Student: A methionine on one of the target's helices sits in the middle of this site. The target is a phosphotransferase system EIIB component type 2/3 domain-containing protein from Eubacteriales.

Target sequence: MVNRKVRILVACGAAIAQSSMLQMMISSYLDKKKVSYDIQKCTFYELQNKIQAWNPDFVYTVGQPPFQMREGLHHDGMSIFTGVGRDKTLAELYDMIQKLEA

Starting nanobody: QVQLVESGGGLVQPGRSLRLSCAASGYTLSNEFMAWYRQAPGKQRELVASILDKDEIYYADSVKGRFTISRDNGKNTVYLQMNSLKPEDTAVYYCNVPLKDYWGQGTQVTVSS

Modelled complex:
Amino acid sequence: MVNRKVRILVACGAAIAQSSMLQMMISSYLDKKKVSYDIQKCTFYELQNKIQAWNPDFVYTVGQPPFQMREGLHHDGMSIFTGVGRDKTLAELYDMIQKLEA
Amino acid sequence: QVQLVESGGGLVQPGRSLRLSCAASGYTLSNEFMAWYRQAPGKQRELVASILDKDEIYYADSVKGRFTISRDNGKNTVYLQMNSLKPEDTAVYYCNVPLKDYWGQGTQVTVSS
């Protein structure tokens, strides 16, 4: 676990409610786990530039972004949005945060 | 104690309309994500619509343009207006508060000639 805020970026195509749901669900979960984090949301149009400018530790998307990301950066947020498999996906995020180095 | 109570379901012919209501007690719904799910026999539960506010609304592709989600914070109630109903819309409809995992008991909607 790093000694800094974890940076999480959430993104979706056109529907802002999808990324808002990801942001609120992830924030609620990490608050309960007492994780120090920053979270931002954007559209797929902004995503590549936001990754370069902000250097997030994790990116969660609803839908397929139109480009590939480095290994370990991109994660599918569909289960968090729909609710089917949400708890497992959030637990996997927590495990990755605990293993995060520098 | 929190309760979500769905109402407004029934048997209707194809092309007709129904309006579902979800009234909450013991919990204030304002500023809360609310969702409608449905589950047909033998199928997985699916997300139909969700709302945070008037500008943050989601619809599944299968219902977009036919269903409208809305809320009345004064009545602590969320609605699903279902127009142009099809047999494929036959399911039990549940309202849900995703952040708290609160669920109603469901209301049956049956669309059949």

Numbering each chain sequentially, without an antibody scheme, what surrounds that methionine?

Tutor: It is M21, in a helical stretch with I16, A17, Q18, S20, M24 and M25. The target's F81 and T82 form a neighboring patch. Every structure and outcome here is a computational prediction, not a measurement.

Student: All mutations are in the nanobody, and the starting design is the current lead. Its I57 in CDR2 grazes the target's A17, and L99 in CDR3 rests on M24 and M25. Is it true that I57F/L99D would leave binding unaffected?

Tutor: No, predicted binding drops, and no reliable pose emerges. Aspartate is probably costly to bury against methionines, though the bulkier phenylalanine could also be responsible.

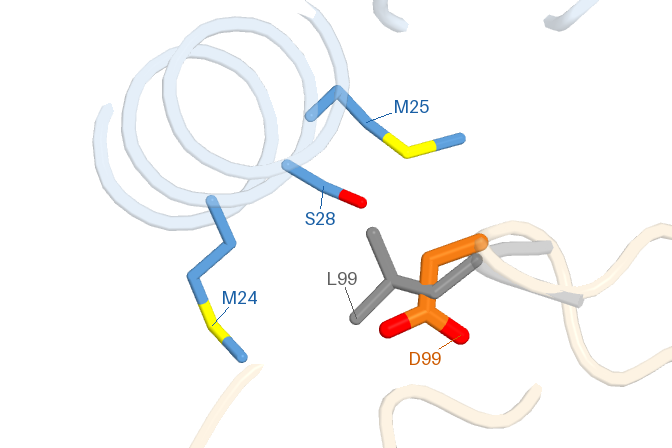
L99D overlaid on the lead's pose near M24, M25 and S28, with the old side chain gray, the new one orange and target residues blue. Dashes in these pictures mark polar contacts in a single prediction; the text goes by what most predictions agree on, which may be fewer bonds.

Student: F33 in CDR1 lies against the target's S20, M21 and M24, and P98 in CDR3 against M21. Should F33N/P98D be avoided?

Tutor: Yes, modelled binding falls, leaving the placement uncertain. Both mutations bring polar groups to a greasy surface, a plausible cause, but their effects can't be separated.

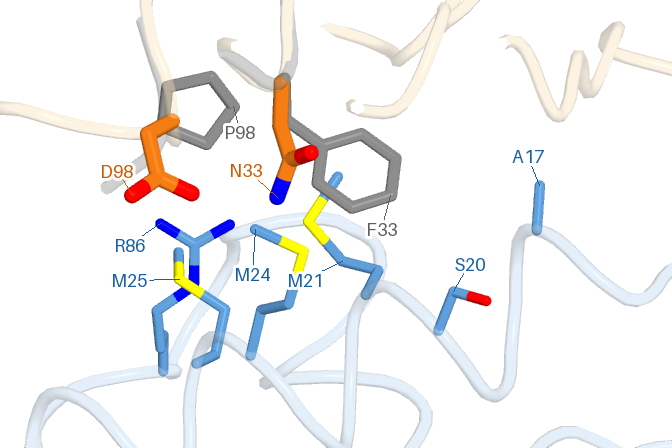
F33N/P98D overlaid on the lead's pose, with the target's A17, S20, M21, M24, M25 and R86.

Student: How would F33K alone, replacing that ring over M21 and M24, change engagement?

Tutor: It weakens predicted engagement, with no dependable pose. Lysine likely can't replace the ring's broad nonpolar face, and its charge needs water or a partner.

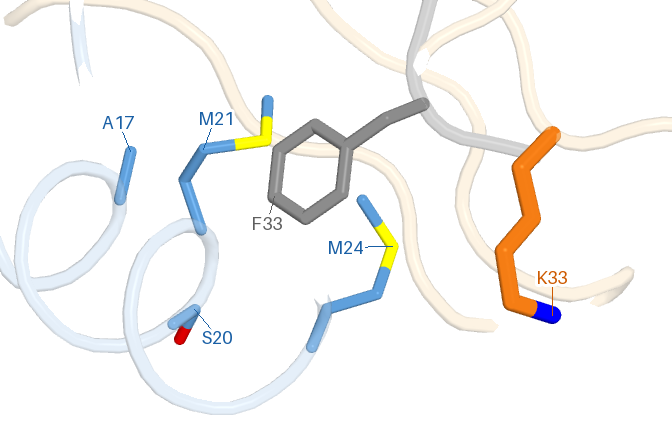
F33K beside the target's A17, S20, M21 and M24.

Student: In CDR2, D55 brushes the target's I16, while Y58 leans on Q18 and F81. In the model, does D55M/Y58T tighten or loosen the complex?

Tutor: It loosens the modelled complex, which has no clear arrangement. Threonine may be too short to cover what tyrosine does, although D55M could contribute.

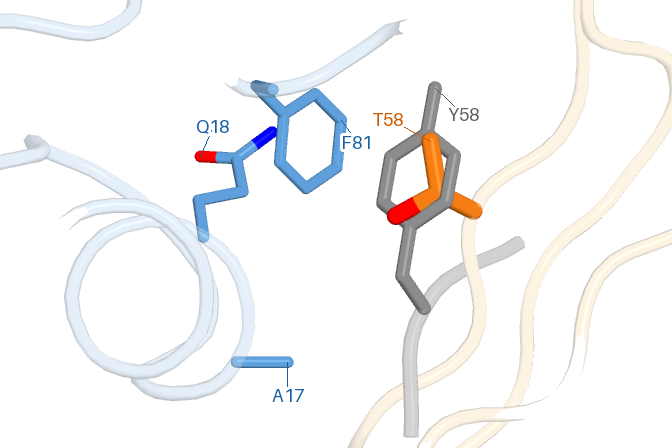
Y58T with the target's A17, Q18 and F81.

Student: Is it true that P98V, at the proline touching the target's M21, would leave binding unaffected?

Tutor: No, binding is expected to drop, and the pose is unresolved. Valine is nonpolar too, so proline's value may lie in restraining the CDR3 backbone.

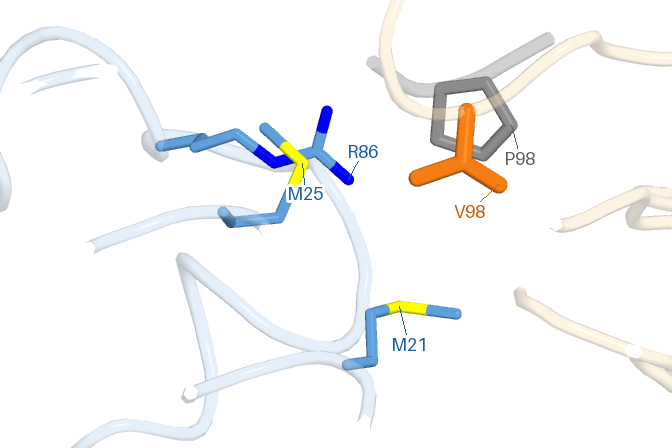
P98V near the target's M21, M25 and R86.

Student: E56 in CDR2 touches the target's I16 and A17, hydrogen-bonds to S20 and forms a salt bridge with K41. Y58 meets Q18 and F81. Should E56D/Y58V be avoided?

Tutor: Yes, computed binding declines, with no trustworthy pose. Aspartate keeps the charge but shortens the reach, and valine removes the ring. Either could matter.

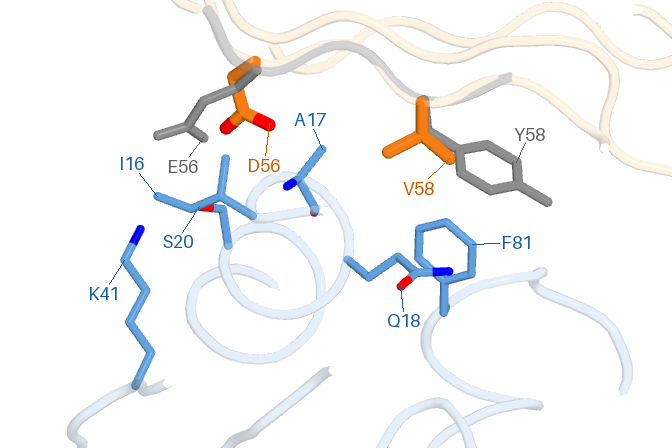
E56D/Y58V overlaid on the lead's pose, with the target's I16, A17, Q18, S20, K41 and F81.

Student: How would Y58H, putting a different ring against the target's Q18 and F81, change engagement?

Tutor: Predicted engagement weakens, and the placement is unclear. Histidine is smaller and more polar, so aromatic character alone seems insufficient.

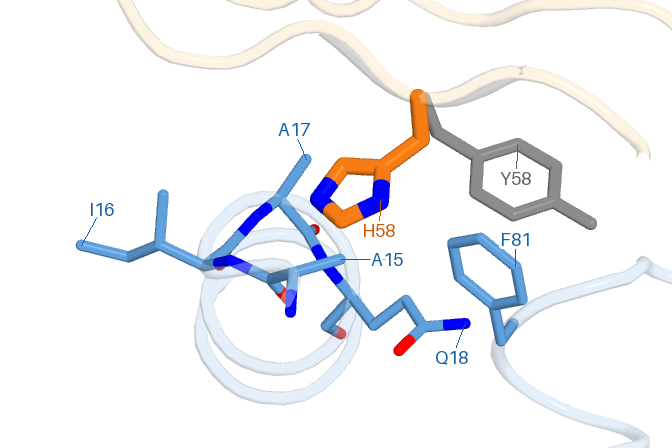
Y58H overlaid on the lead's pose, with the target's A15, I16, A17, Q18 and F81.

Student: L52 in CDR2 sits against the target's M24. Does L52I tighten or loosen the modelled complex?

Tutor: Neither; the prediction is about the same, so the current lead stays. I52 still touches M24. The binder's F33 trades S20 for M25, and its S50 settles against M21 as P98 loses that contact. These shifts may roughly cancel.

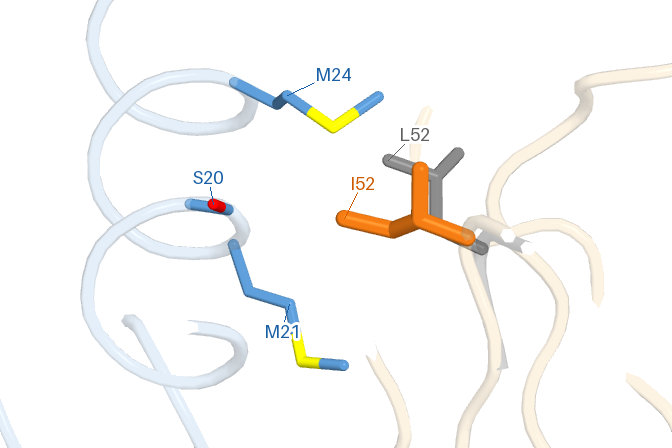
L52I with the target's S20, M21 and M24.

Student: Both F33 and P98 contact the target's M21. Is it true that F33Y/P98R would leave binding unaffected?

Tutor: No, predicted binding falls, without a convincing pose. Arginine removes proline's constraint and adds positive charge near the target's R86, which may hurt. Tyrosine's own effect remains unknown.

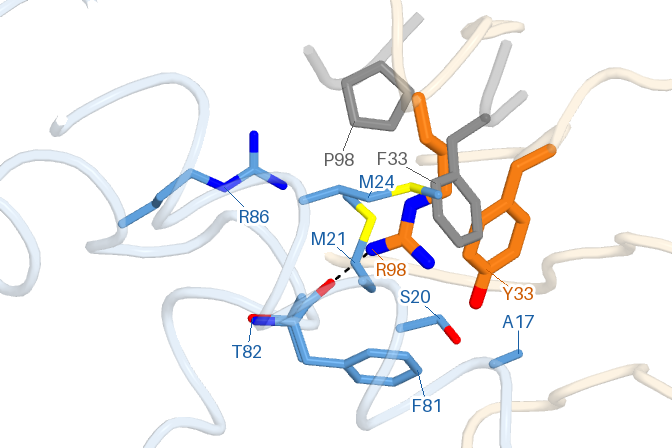
F33Y/P98R with the target's A17, S20, M21, M24, F81, T82 and R86.

Student: Should P98I, offering the target's M21 a larger hydrocarbon side chain, be avoided?

Tutor: Yes, expected binding drops, and no firm pose appears. As with valine, hydrophobicity apparently can't substitute for proline's shape.

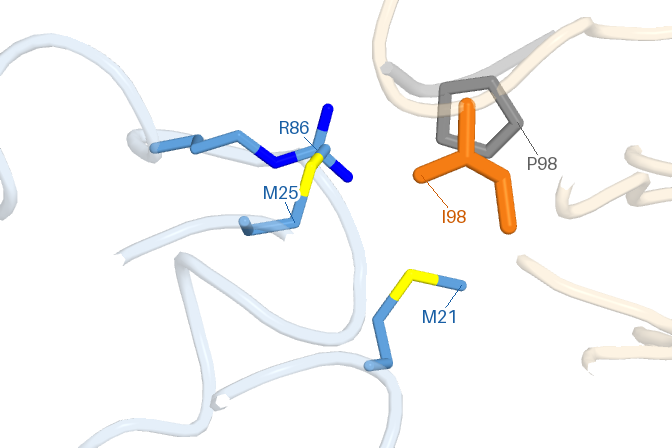
P98I overlaid on the lead's pose, near the target's M21, M25 and R86.

Student: How would Y58Q, exchanging the ring on the target's Q18 and F81 for an amide, change engagement?

Tutor: It weakens modelled engagement, leaving the pose in doubt. Glutamine can hydrogen-bond, but probably offers too little flat, nonpolar surface.

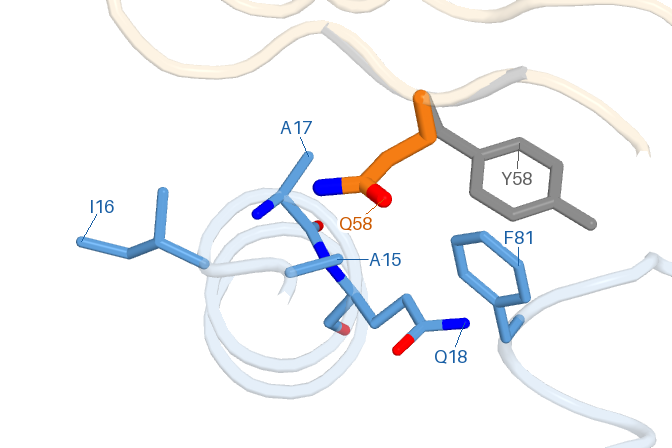
Y58Q overlaid on the lead's pose, with the target's A15, I16, A17, Q18 and F81.

Student: Back at the leucine on the target's M24, does L52T tighten or loosen the modelled complex?

Tutor: It tightens the predicted complex and becomes the current lead. T52 touches A17 instead of M24. The binder's E56 loses its salt bridge to K41, and L99 loses M25, so the contacts don't readily explain the gain. Since isoleucine is neutral, threonine's smaller size or hydroxyl may matter more than its branching.

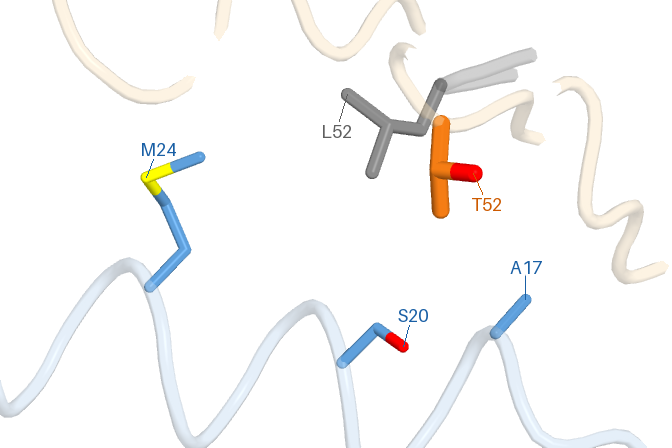
L52T with the target's A17, S20 and M24.

Student: With T52 in place, Y58 still meets the target's Q18 and F81. Is it true that Y58L would leave binding unaffected?

Tutor: No, predicted binding drops sharply, with no credible pose. Leucine is hydrophobic but presumably lacks the ring's reach and flatness.

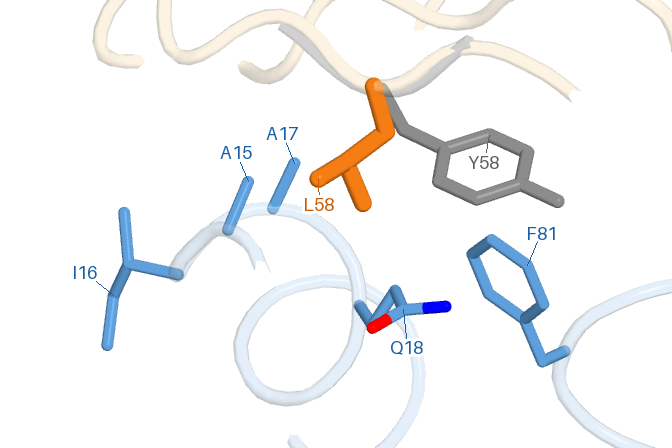
Y58L overlaid on the lead's pose, with the target's A15, I16, A17, Q18 and F81.

Student: E56 retains the target's I16, A17 and S20, and Y58 retains Q18 and F81. Should E56D/Y58F be avoided?

Tutor: Yes, computed binding falls, and the arrangement is uncertain. The shorter acid may miss S20, or tyrosine's hydroxyl may matter. Neither mutation appears alone.

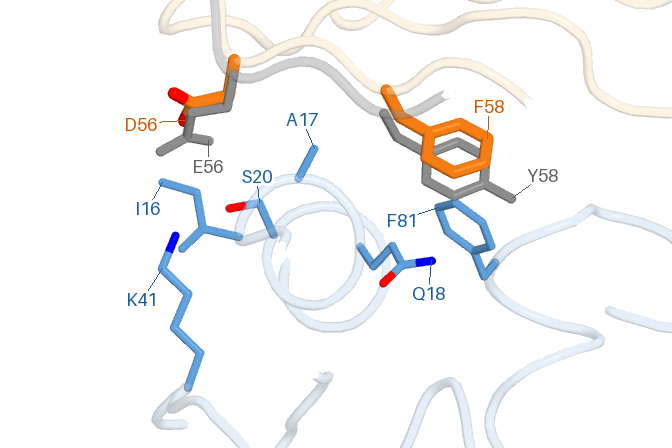
E56D/Y58F with the target's I16, A17, Q18, S20, K41 and F81.

Student: How would Y58W change engagement at that same Q18 and F81 patch?

Tutor: It strengthens predicted engagement, and the mutant becomes the current lead. W58 keeps the same partners, so its broader ring system probably covers them better. That fits the losses with smaller side chains here.

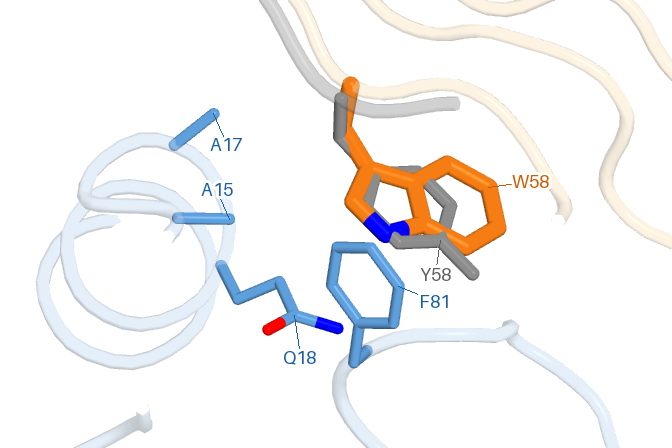
Y58W with the target's A15, A17, Q18 and F81.

Student: D53 in CDR2 has no lasting target contact, and I57 only skims A17. Does D53K/I57F tighten or loosen the modelled complex?

Tutor: It loosens it greatly, and no reliable pose is predicted. Such marginal contacts don't explain the loss. Charge reversal or added bulk might disturb CDR2, but although I57F occurs in both this mutant and an earlier weakened one, it is never isolated.

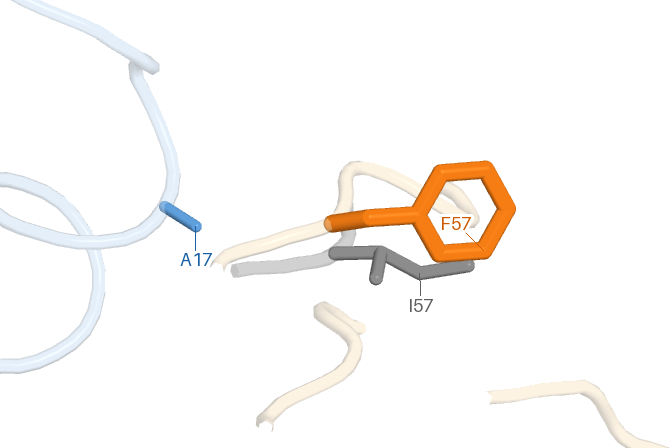
I57F beside the target's A17.

Student: W58 lies on the target's Q18 and F81, and L99 on M24. Is it true that W58Y/L99M would leave binding unaffected?

Tutor: No, expected binding falls steeply, with no clear pose. Reverting gives up tryptophan's gain. Yet the previous lead holds a pose with tyrosine, which suggests that the long, flexible M99 also fits poorly.

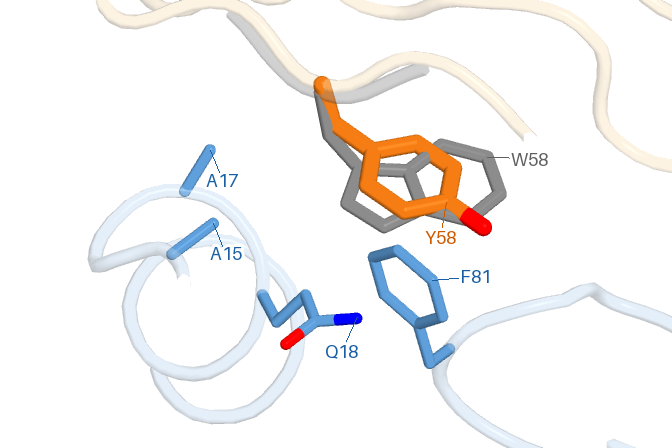
W58Y with the target's A15, A17, Q18 and F81.

Student: S50 in CDR2 lightly touches the target's M21 and F81, while L99 rests on M24. Should S50T/L99V be avoided?

Tutor: No, it boosts predicted binding greatly and becomes the current lead. T50 sits against M21, V99 keeps M24, and the binder's P98 gains M25. Threonine's extra methyl may fill a gap while the shorter valine lets CDR3 settle closer, but neither can take sole credit.

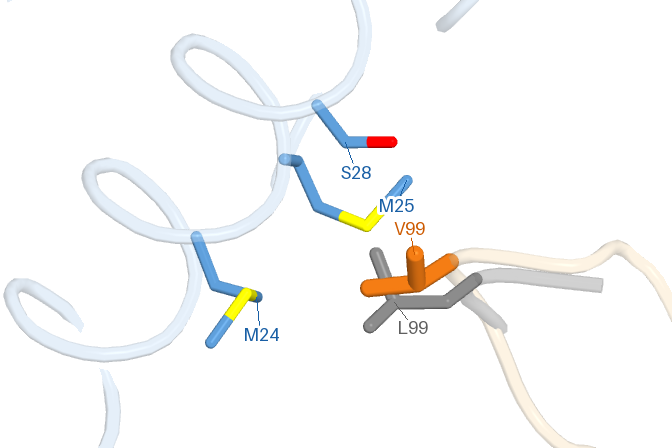
L99V near the target's M24, M25 and S28.

Student: Which design is best overall?

Tutor: The one carrying S50T/L52T/Y58W/L99V. Its predicted binding is far better than the starting design's, and its modelled interface is confident.

Final sequence: QVQLVESGGGLVQPGRSLRLSCAASGYTLSNEFMAWYRQAPGKQRELVATITDKDEIWYADSVKGRFTISRDNGKNTVYLQMNSLKPEDTAVYYCNVPVKDYWGQGTQVTVSS

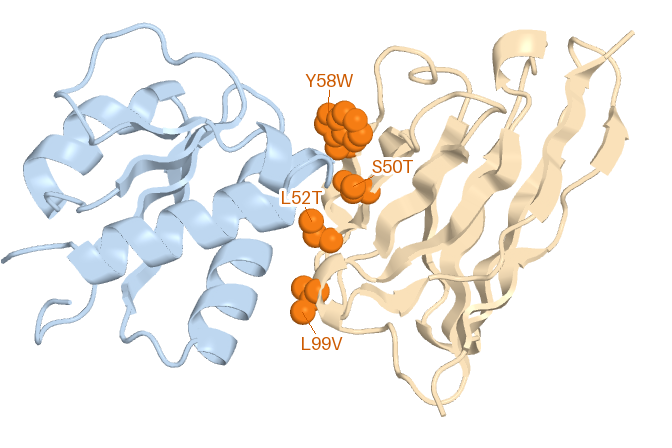
The final complex, with the target pale blue, the binder pale orange and side chains that differ from the start as orange spheres.

Student: What does this target want from a binder?

Tutor: The predictions favor close, largely nonpolar cover for its methionines. The binder's F33 spans S20, M21 and M24, and P98 meets M21 and M25. Compact side chains complete that face, with T50 on M21, V99 on M24 and T52 on A17.

The target's Q18 and F81 favor a large aromatic at binder position 58, with tryptophan the best tried. The binder's E56 touches I16 and A17 and hydrogen-bonds to S20, while its salt bridge appears dispensable. In the framework, L47 contacts F81 and Y37 hydrogen-bonds to T82's backbone, though neither is tested by mutation.

The predictions argue against lysine at 33, replacing proline at 98, and smaller side chains at 58. Aspartate or methionine at 99 also looks unfavorable, as do E56D, D53K and I57F, but that evidence comes from paired mutations and is less certain.